Researcher: The starting design is a nanobody against a putative HTH3-type transcriptional regulator from Corynebacterium.

Target: MQSPPPDLDWKTYGSALAHRIRLLRVDADMTQEELGQRAGMSRNQVQNFERGHGTGKNGRVLNPTMEKIYQLAYALNVPPAVLLPDVGRKVQPRSSSAEDPPTLEEIQNVDIVWSHAVVRDSESEDAQA

Starting nanobody: QVQLQESGGGLVQPGSSLRLSCAASGFSFRFSNMHWVRQAPGKGPEWVSIIRSGDGSTNYATSVKGRFSISRDNPSKTLYLQMNSLRPEDSAVYYCARGKPGDDDPERAFSPKYRGQGTQVTVSS

Folding the sequences together gives this model.
């Protein structure tokens, strides 16, 4: 894997992503196989994601496509932002989440404000989740 | 360790209202779909309602639609069921339950692993 410009340490970002996937899967009481089925991935792919590993010998650093990130967020039923390290912060050469991994509670407190209003049925109390 | 504790049941007359509460802890309540299920003596469990994480959308069993209202308060990790126009056939033990992420299937809601101890609702004249 080529280092991107600027010189980001993708190992730290991959590890931070892996940590979040594992915490959310375990919280949901899903096996790696079950998460894989829901995300369109094999159990081995999920296991590699949770270990922070890419594919092949040279792919030891986890750096998945946007497609894979969104497939995992869909399967876990969380906003994709919950999986992304350091959302809401300036991007640094190393992910601060890798050095100080968040707890499940901290991951859950990410709020994303849409730039466009989502049309909802505001007449029902059940719509106020 | 998932914990769900229902409360608010009781003995009431037909036509009465009750509000059930469910206090949740030990799991990601905010990202969990939540269900109410009920079980009358000698019968299998019956799904009552779902409220989804995210947009808070809801669905109800046809037997309770229009009379029951499910709601949640994510900051307090509390699930509610407002039951109006109660009928004798609504008599049951009511359980709140944690659902499967992104799935309307109440499979988990029928399992003791994912539900509380229940609260008894008895509707009789």

How does it sit?

Modeller: With each chain numbered sequentially, F31 in CDR1 rests against target V78, P79, V82 and Q108, while S53 in CDR2 hydrogen-bonds to target N77. CDR3 faces an acidic stretch, where binder R98, K113 and K100 form salt bridges with target D27, D29 and E34, respectively. All structures and binding outcomes here are computed, not measured.

Researcher: Before I order R30T, does it hurt binding?

Modeller: No, it is predicted to be essentially neutral, and the start remains the baseline. Arginine pairs with target D111 and hydrogen-bonds to the backbone of target Q108, whereas threonine only grazes Q108. Those arginine contacts appear dispensable.

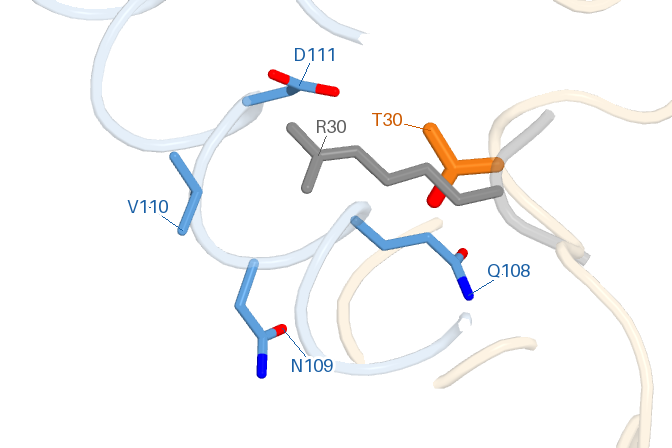
R30T near target Q108 and D111, with the old side chain gray, the new one orange and target residues blue. In every panel, a dashed line is a polar contact in that particular model; some don't hold up in repeat predictions, and the text doesn't count them.

Researcher: Does R98V give stronger binding than the baseline?

Modeller: No, predicted binding weakens sharply, so R98 stays. Arginine engages both the carboxylate and the backbone of target D27. Valine is short and nonpolar, able to replace neither interaction, and the mutant cannot be placed reliably on the target.

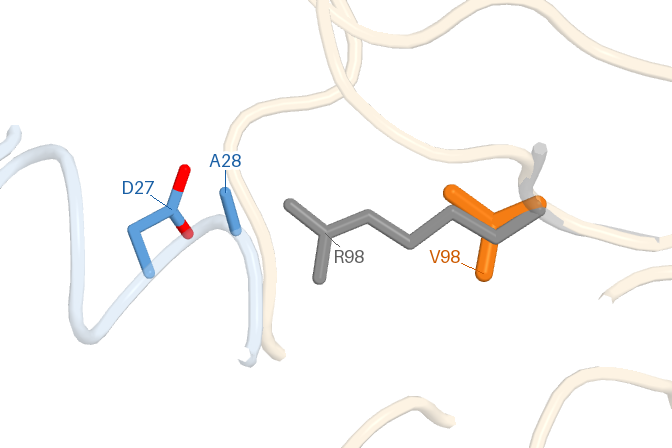
R98V laid onto the earlier design's pose, beside target D27 and A28.

Researcher: I need something at least as good as the baseline. Does R98H clear that bar?

Modeller: No, it is predicted to fall far short and is dropped. No dependable bound arrangement emerges. Histidine can hydrogen-bond, but it is shorter than arginine and mostly uncharged, so it probably cannot maintain the grip on target D27.

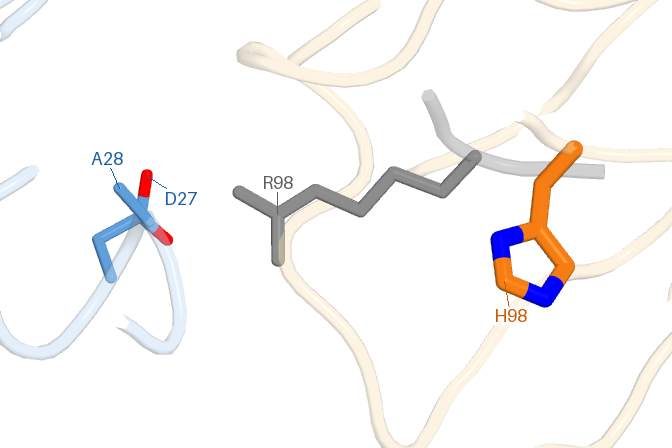
R98H beside target D27 and A28.

Researcher: Does Y114R sacrifice binding strength?

Modeller: Yes, a great deal in the prediction, so Y114 stays. This CDR3 tyrosine hydrogen-bonds to target D29, and with arginine the docking becomes uncertain. A positive charge might seem suited to an aspartate, but the ring's shape and placement of its hydroxyl may matter more.

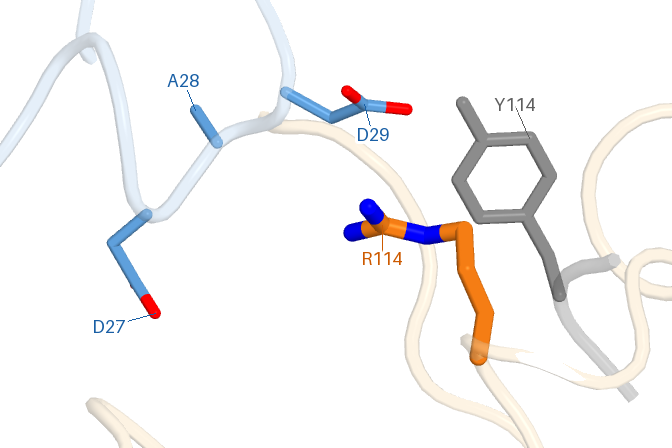
Y114R beside target D27, A28 and D29.

Researcher: N33D: keep or toss?

Modeller: Keep; predicted binding improves, and this mutant becomes the baseline. Either residue at this CDR1 position only brushes target N77, so the direct contact does not explain the gain. Nearby, binder F31 gains contact with target L24 and I107, and binder R30 settles against target Q108, though binder R108 loses its bond to the target D29 backbone. CDR1 may be seated better.

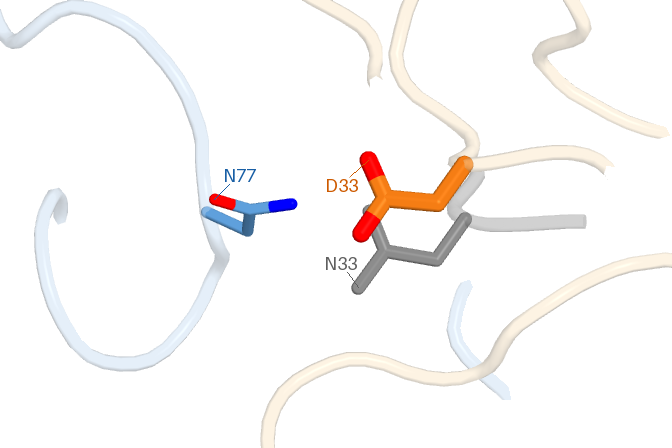
N33D beside target N77.

Researcher: Does the F27N+F31V mutant bind more tightly or more loosely than the baseline?

Modeller: Far more loosely, by prediction, and neither edit is kept. In CDR1, F27 skims target D27, L104 and Q108, while F31 fills a largely hydrophobic patch of target L24, V78, V82, I107 and Q108. Without the rings, no convincing complex forms. Lost packing is plausible, but the edits' effects cannot be separated.

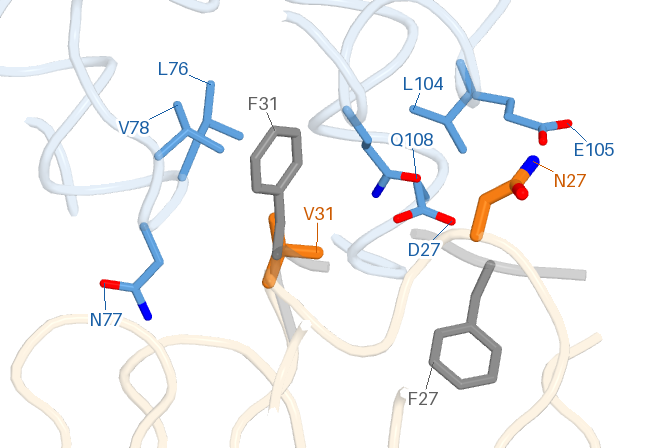
F27N+F31V with target D27, V78, L104 and Q108.

Researcher: Would F27W hurt binding if I ordered it?

Modeller: Yes, modelled binding suffers, so F27 stays. Tryptophan retains only the faint contact with target D27. Binder S28 also leaves target L104, and binder F29 and R30 lose contacts with target Q108. The larger ring may push the neighbouring loop out of place.

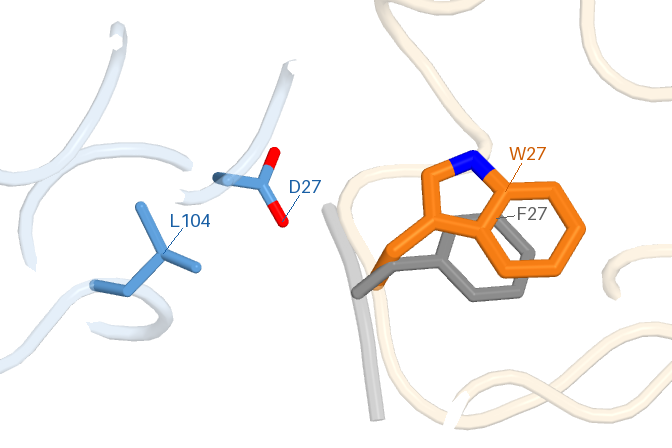
F27W beside target D27 and L104.

Researcher: Does S28A strengthen binding over the baseline?

Modeller: Yes, stronger binding is predicted, and the baseline is now S28A+N33D. Alanine at this CDR1 position keeps the backbone hydrogen bond to target D27 and still lies against target L104 and Q108. Only serine's side-chain bond to D27 goes. Next to a leucine, that bond may not repay the cost of stripping water from the hydroxyl.

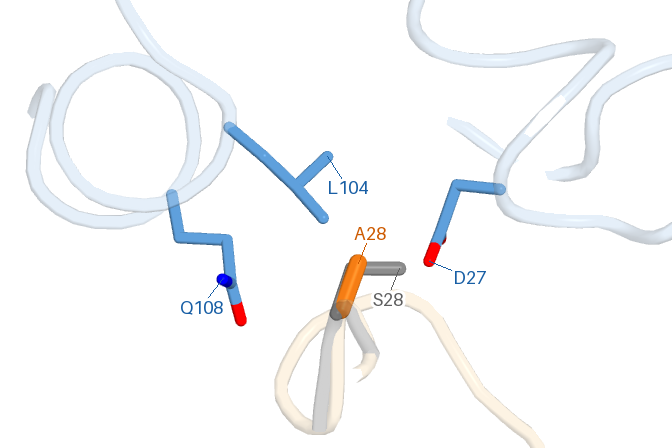
S28A with target D27, L104 and Q108.

Researcher: Is the R98N mutant at least as good as this baseline?

Modeller: No, its predicted binding is far poorer, and it is set aside. Arginine lies against target D27 as well as bonding to it, while asparagine leaves the placement unresolved. A short, neutral amide apparently cannot stand in for a long, charged side chain.

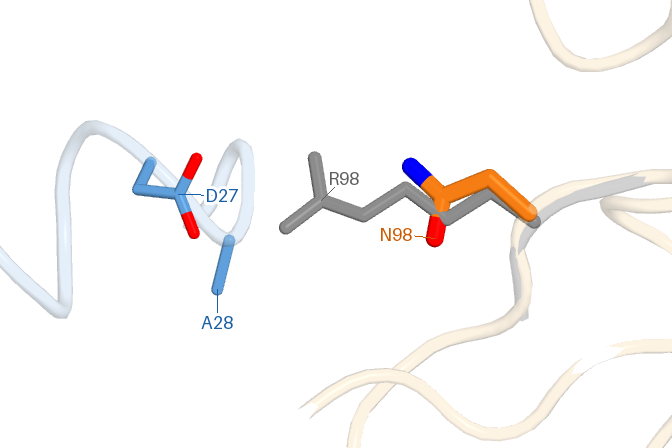
R98N laid onto the earlier design's pose, near target D27 and A28.

Researcher: Does R98W give up binding strength?

Modeller: Yes, the computed loss is large, so arginine stays. The mutant has no trustworthy fit to the target. Tryptophan offers bulk and a hydrogen-bond donor but no charge to pair with target D27, which suggests that filling the space is not enough.

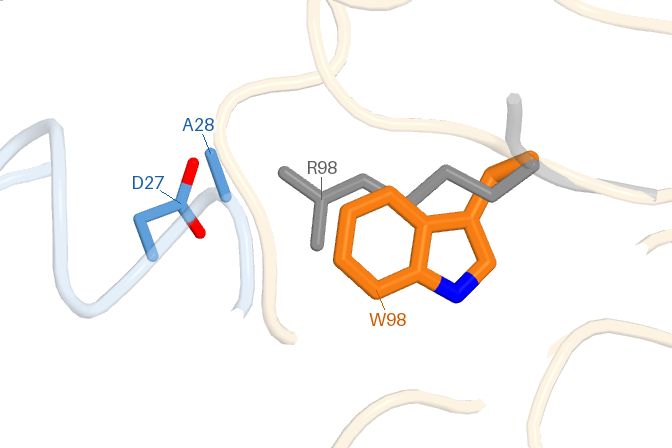
R98W laid onto the earlier design's pose, near target D27 and A28.

Researcher: For binding, do I keep or toss F27D?

Modeller: Toss; predicted binding worsens greatly. Phenylalanine has only light contact with target D27, L104 and Q108, yet with aspartate the binding mode becomes uncertain. Since tryptophan also does worse, a ring of phenylalanine's size may support CDR1's shape. Repulsion from target D27 could add to the damage here.

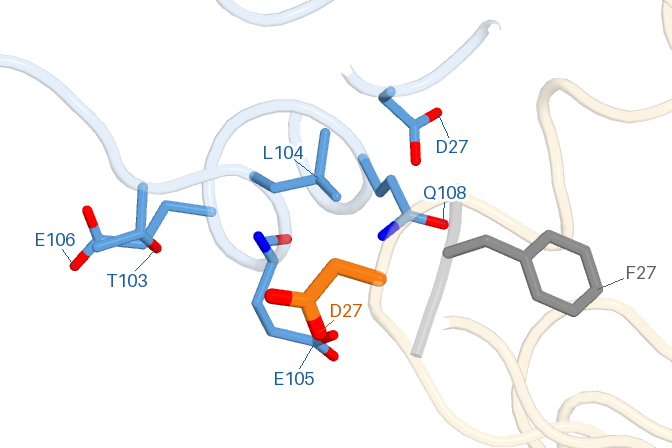
F27D laid onto the earlier design's pose, with target D27, L104, E105 and Q108.

Researcher: Is binding tighter or looser with F31Y?

Modeller: Neither; it is expected to bind about as well, and the baseline keeps F31. Tyrosine still covers target V78, P79, V82 and Q108. It trades packing against target L24 and I107 for a hydrogen bond to the I107 backbone, while binder P101 loses contact with target L76. These changes may roughly cancel.

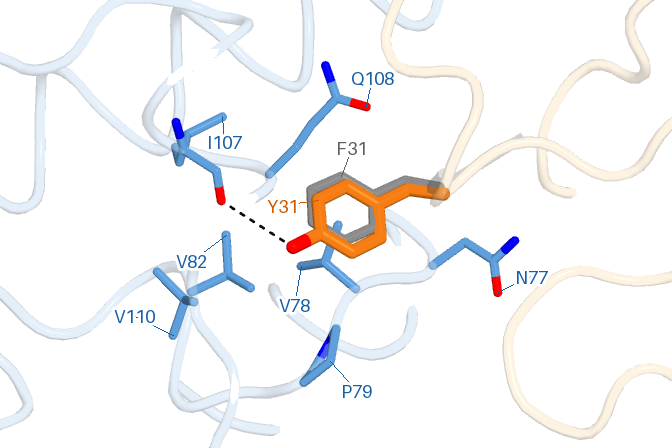
F31Y among target V78, P79, V82, I107 and Q108.

Researcher: Before A28S+K113N goes on the order sheet, does it hurt binding?

Modeller: Yes, predicted binding suffers badly, and neither edit is carried forward. Serine restores its hydrogen bond to target D27, while asparagine in CDR3 gives up lysine's salt bridge to target D29 and finds no lasting partner. Binder R30 also loses a backbone bond to target Q108, and binder P101 leaves target L76. Serine alone is already less favorable, but the larger drop here suggests that losing lysine contributes too.

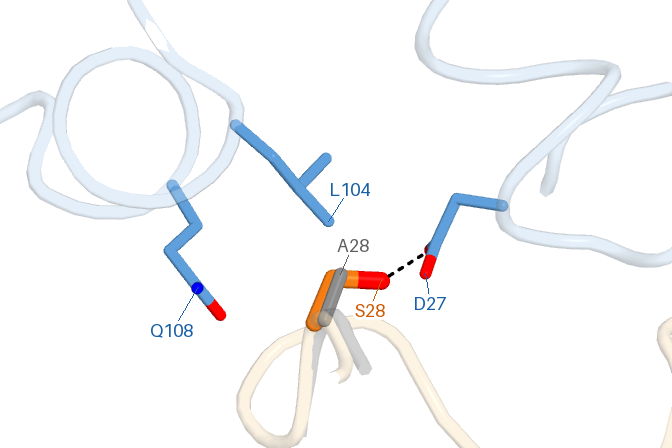
A28S with target D27, L104 and Q108.

Researcher: On the S28A+N33D baseline, does R98H bring about stronger binding?

Modeller: No, predicted binding again weakens severely, and R98 remains. Arginine still lies against target D27 and bonds to its carboxylate and backbone, while the histidine mutant has no credible bound position. The two CDR1 edits apparently cannot make up for losing that anchor.

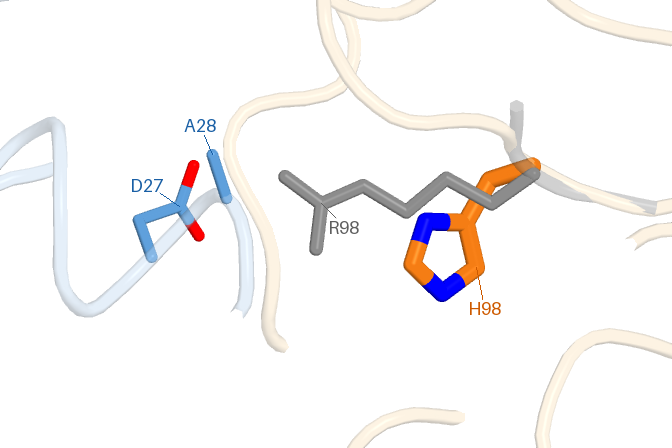
R98H laid onto the earlier design's pose, beside target D27 and A28.

Researcher: Does E107S at least match the baseline?

Modeller: Yes, modelled binding is about level with the baseline, which keeps E107. Neither side chain at this CDR3 position holds onto the target. Binder R108 gains a bond to the backbone of target A28, binder K100 loses one to that of target D29, and binder P101 slips off target L76 and N77, with little apparent net effect.

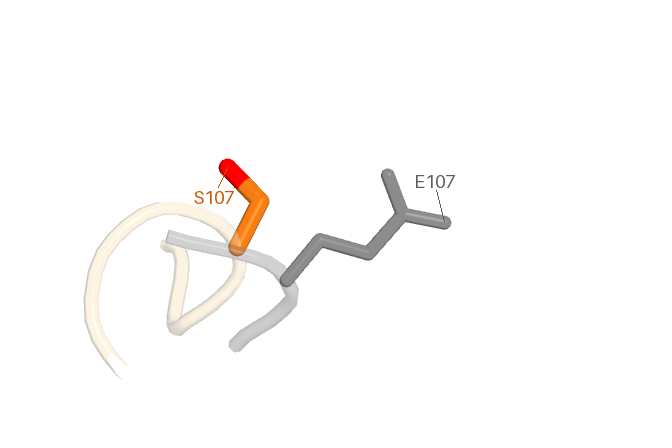
E107S, with no target residue close enough to draw.

Researcher: Does S57A sacrifice binding strength?

Modeller: No, predicted strength is roughly preserved, and the baseline is unchanged. This CDR2 position makes no persistent target contact as serine or alanine. Binder R30 stops resting against target Q108, seemingly at little cost.

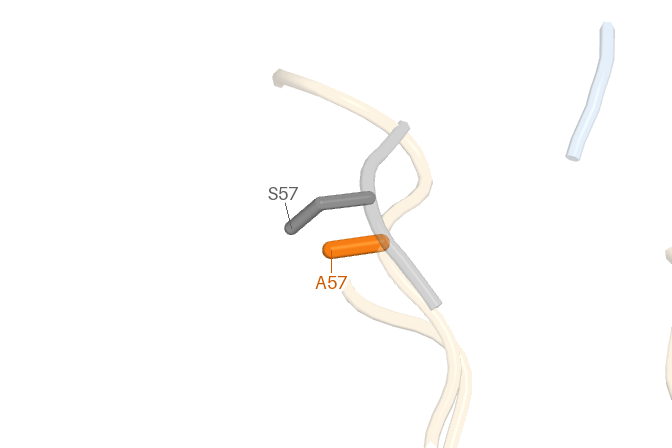
S57A, with no target residue near enough to show.

Researcher: A109L+S111E: keep or toss?

Modeller: Keep; predicted binding improves, and both edits join the baseline. Neither CDR3 position steadily contacts the target before or after. Binder K100 gains packing against target M30, while binder R30 loses its packing against target Q108 and its salt bridge to target D111, and binder P101 loses its backbone bond to target R38. These contacts do not readily explain the gain, and neither edit can be credited alone.

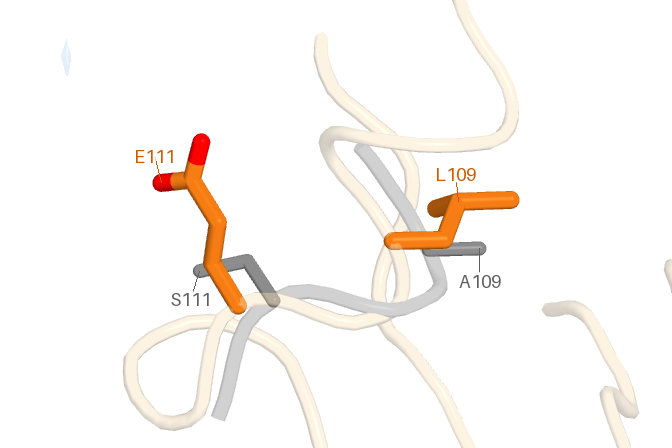
A109L+S111E, with no target residue close enough to draw.

Researcher: Does F31L+G102W bind more tightly or more loosely than that baseline?

Modeller: Much more loosely, as modelled, so both edits are dropped. Binder F31 sits against target L24, V78, P79, V82 and Q108, and G102 in CDR3 just reaches target R38. The mutant has no reliable placement. Leucine may cover the patch poorly, or tryptophan may crowd the interface or distort the loop; either or both could be responsible.

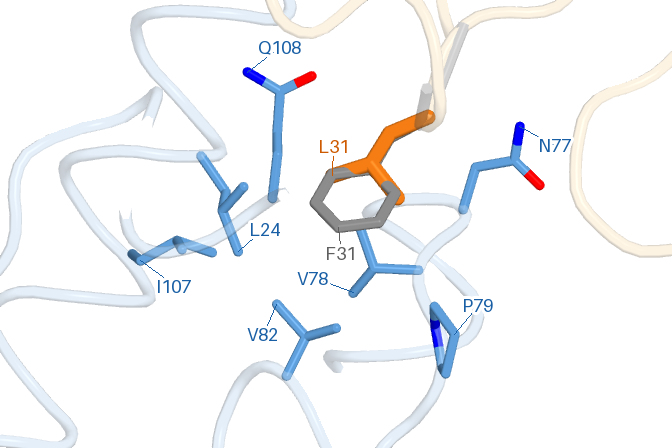
F31L laid onto the earlier design's pose, among target L24, V78, P79, V82 and Q108.

Researcher: Which design ranks best overall?

Modeller: S28A+N33D+A109L+S111E, which is predicted to bind far better than the start, with moderate confidence in its interface.

Its sequence: QVQLQESGGGLVQPGSSLRLSCAASGFAFRFSDMHWVRQAPGKGPEWVSIIRSGDGSTNYATSVKGRFSISRDNPSKTLYLQMNSLRPEDSAVYYCARGKPGDDDPERLFEPKYRGQGTQVTVSS

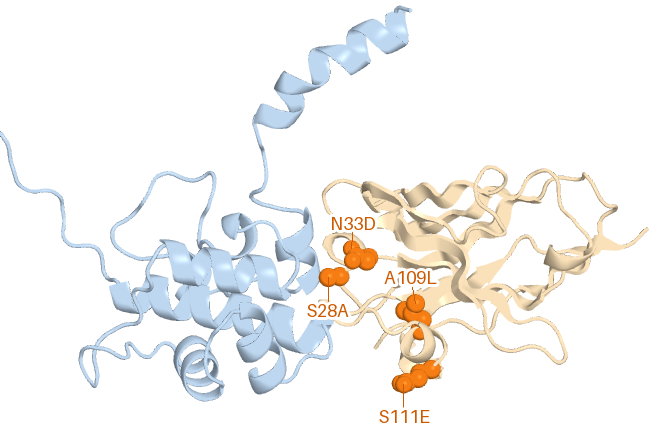
The whole final complex, with the target pale blue, the binder pale orange and side chains that differ from the start as orange spheres.

Researcher: What does this target want from a binder?

Modeller: The predictions favor well-placed positive charges and hydrogen-bond donors along its acidic stretch: binder R98 at target D27, and binder K113 and Y114 at target D29. The case for R98 is clearest, since valine, histidine, asparagine and tryptophan all do far worse, whereas K113 is changed only alongside another edit. Binder K100 pairs with target E34, and framework K77 with target E105, though no mutant tests either.

In CDR1, they favor phenylalanine or tyrosine at 31 against target V78, P79 and V82, alanine over serine at 28 beside target L104, and phenylalanine at 27. Aspartate is preferred to asparagine at binder position 33, and in the final model it joins binder S53 in hydrogen-bonding to target N77. Binder L109 and E111 are favored as a pair, while binder positions 30, 57 and 107 tolerate the edits tried.

The predictions argue against replacing binder R98, swapping binder Y114 for arginine merely because the target is acidic, or treating binder F27 as free to change because it makes so little contact.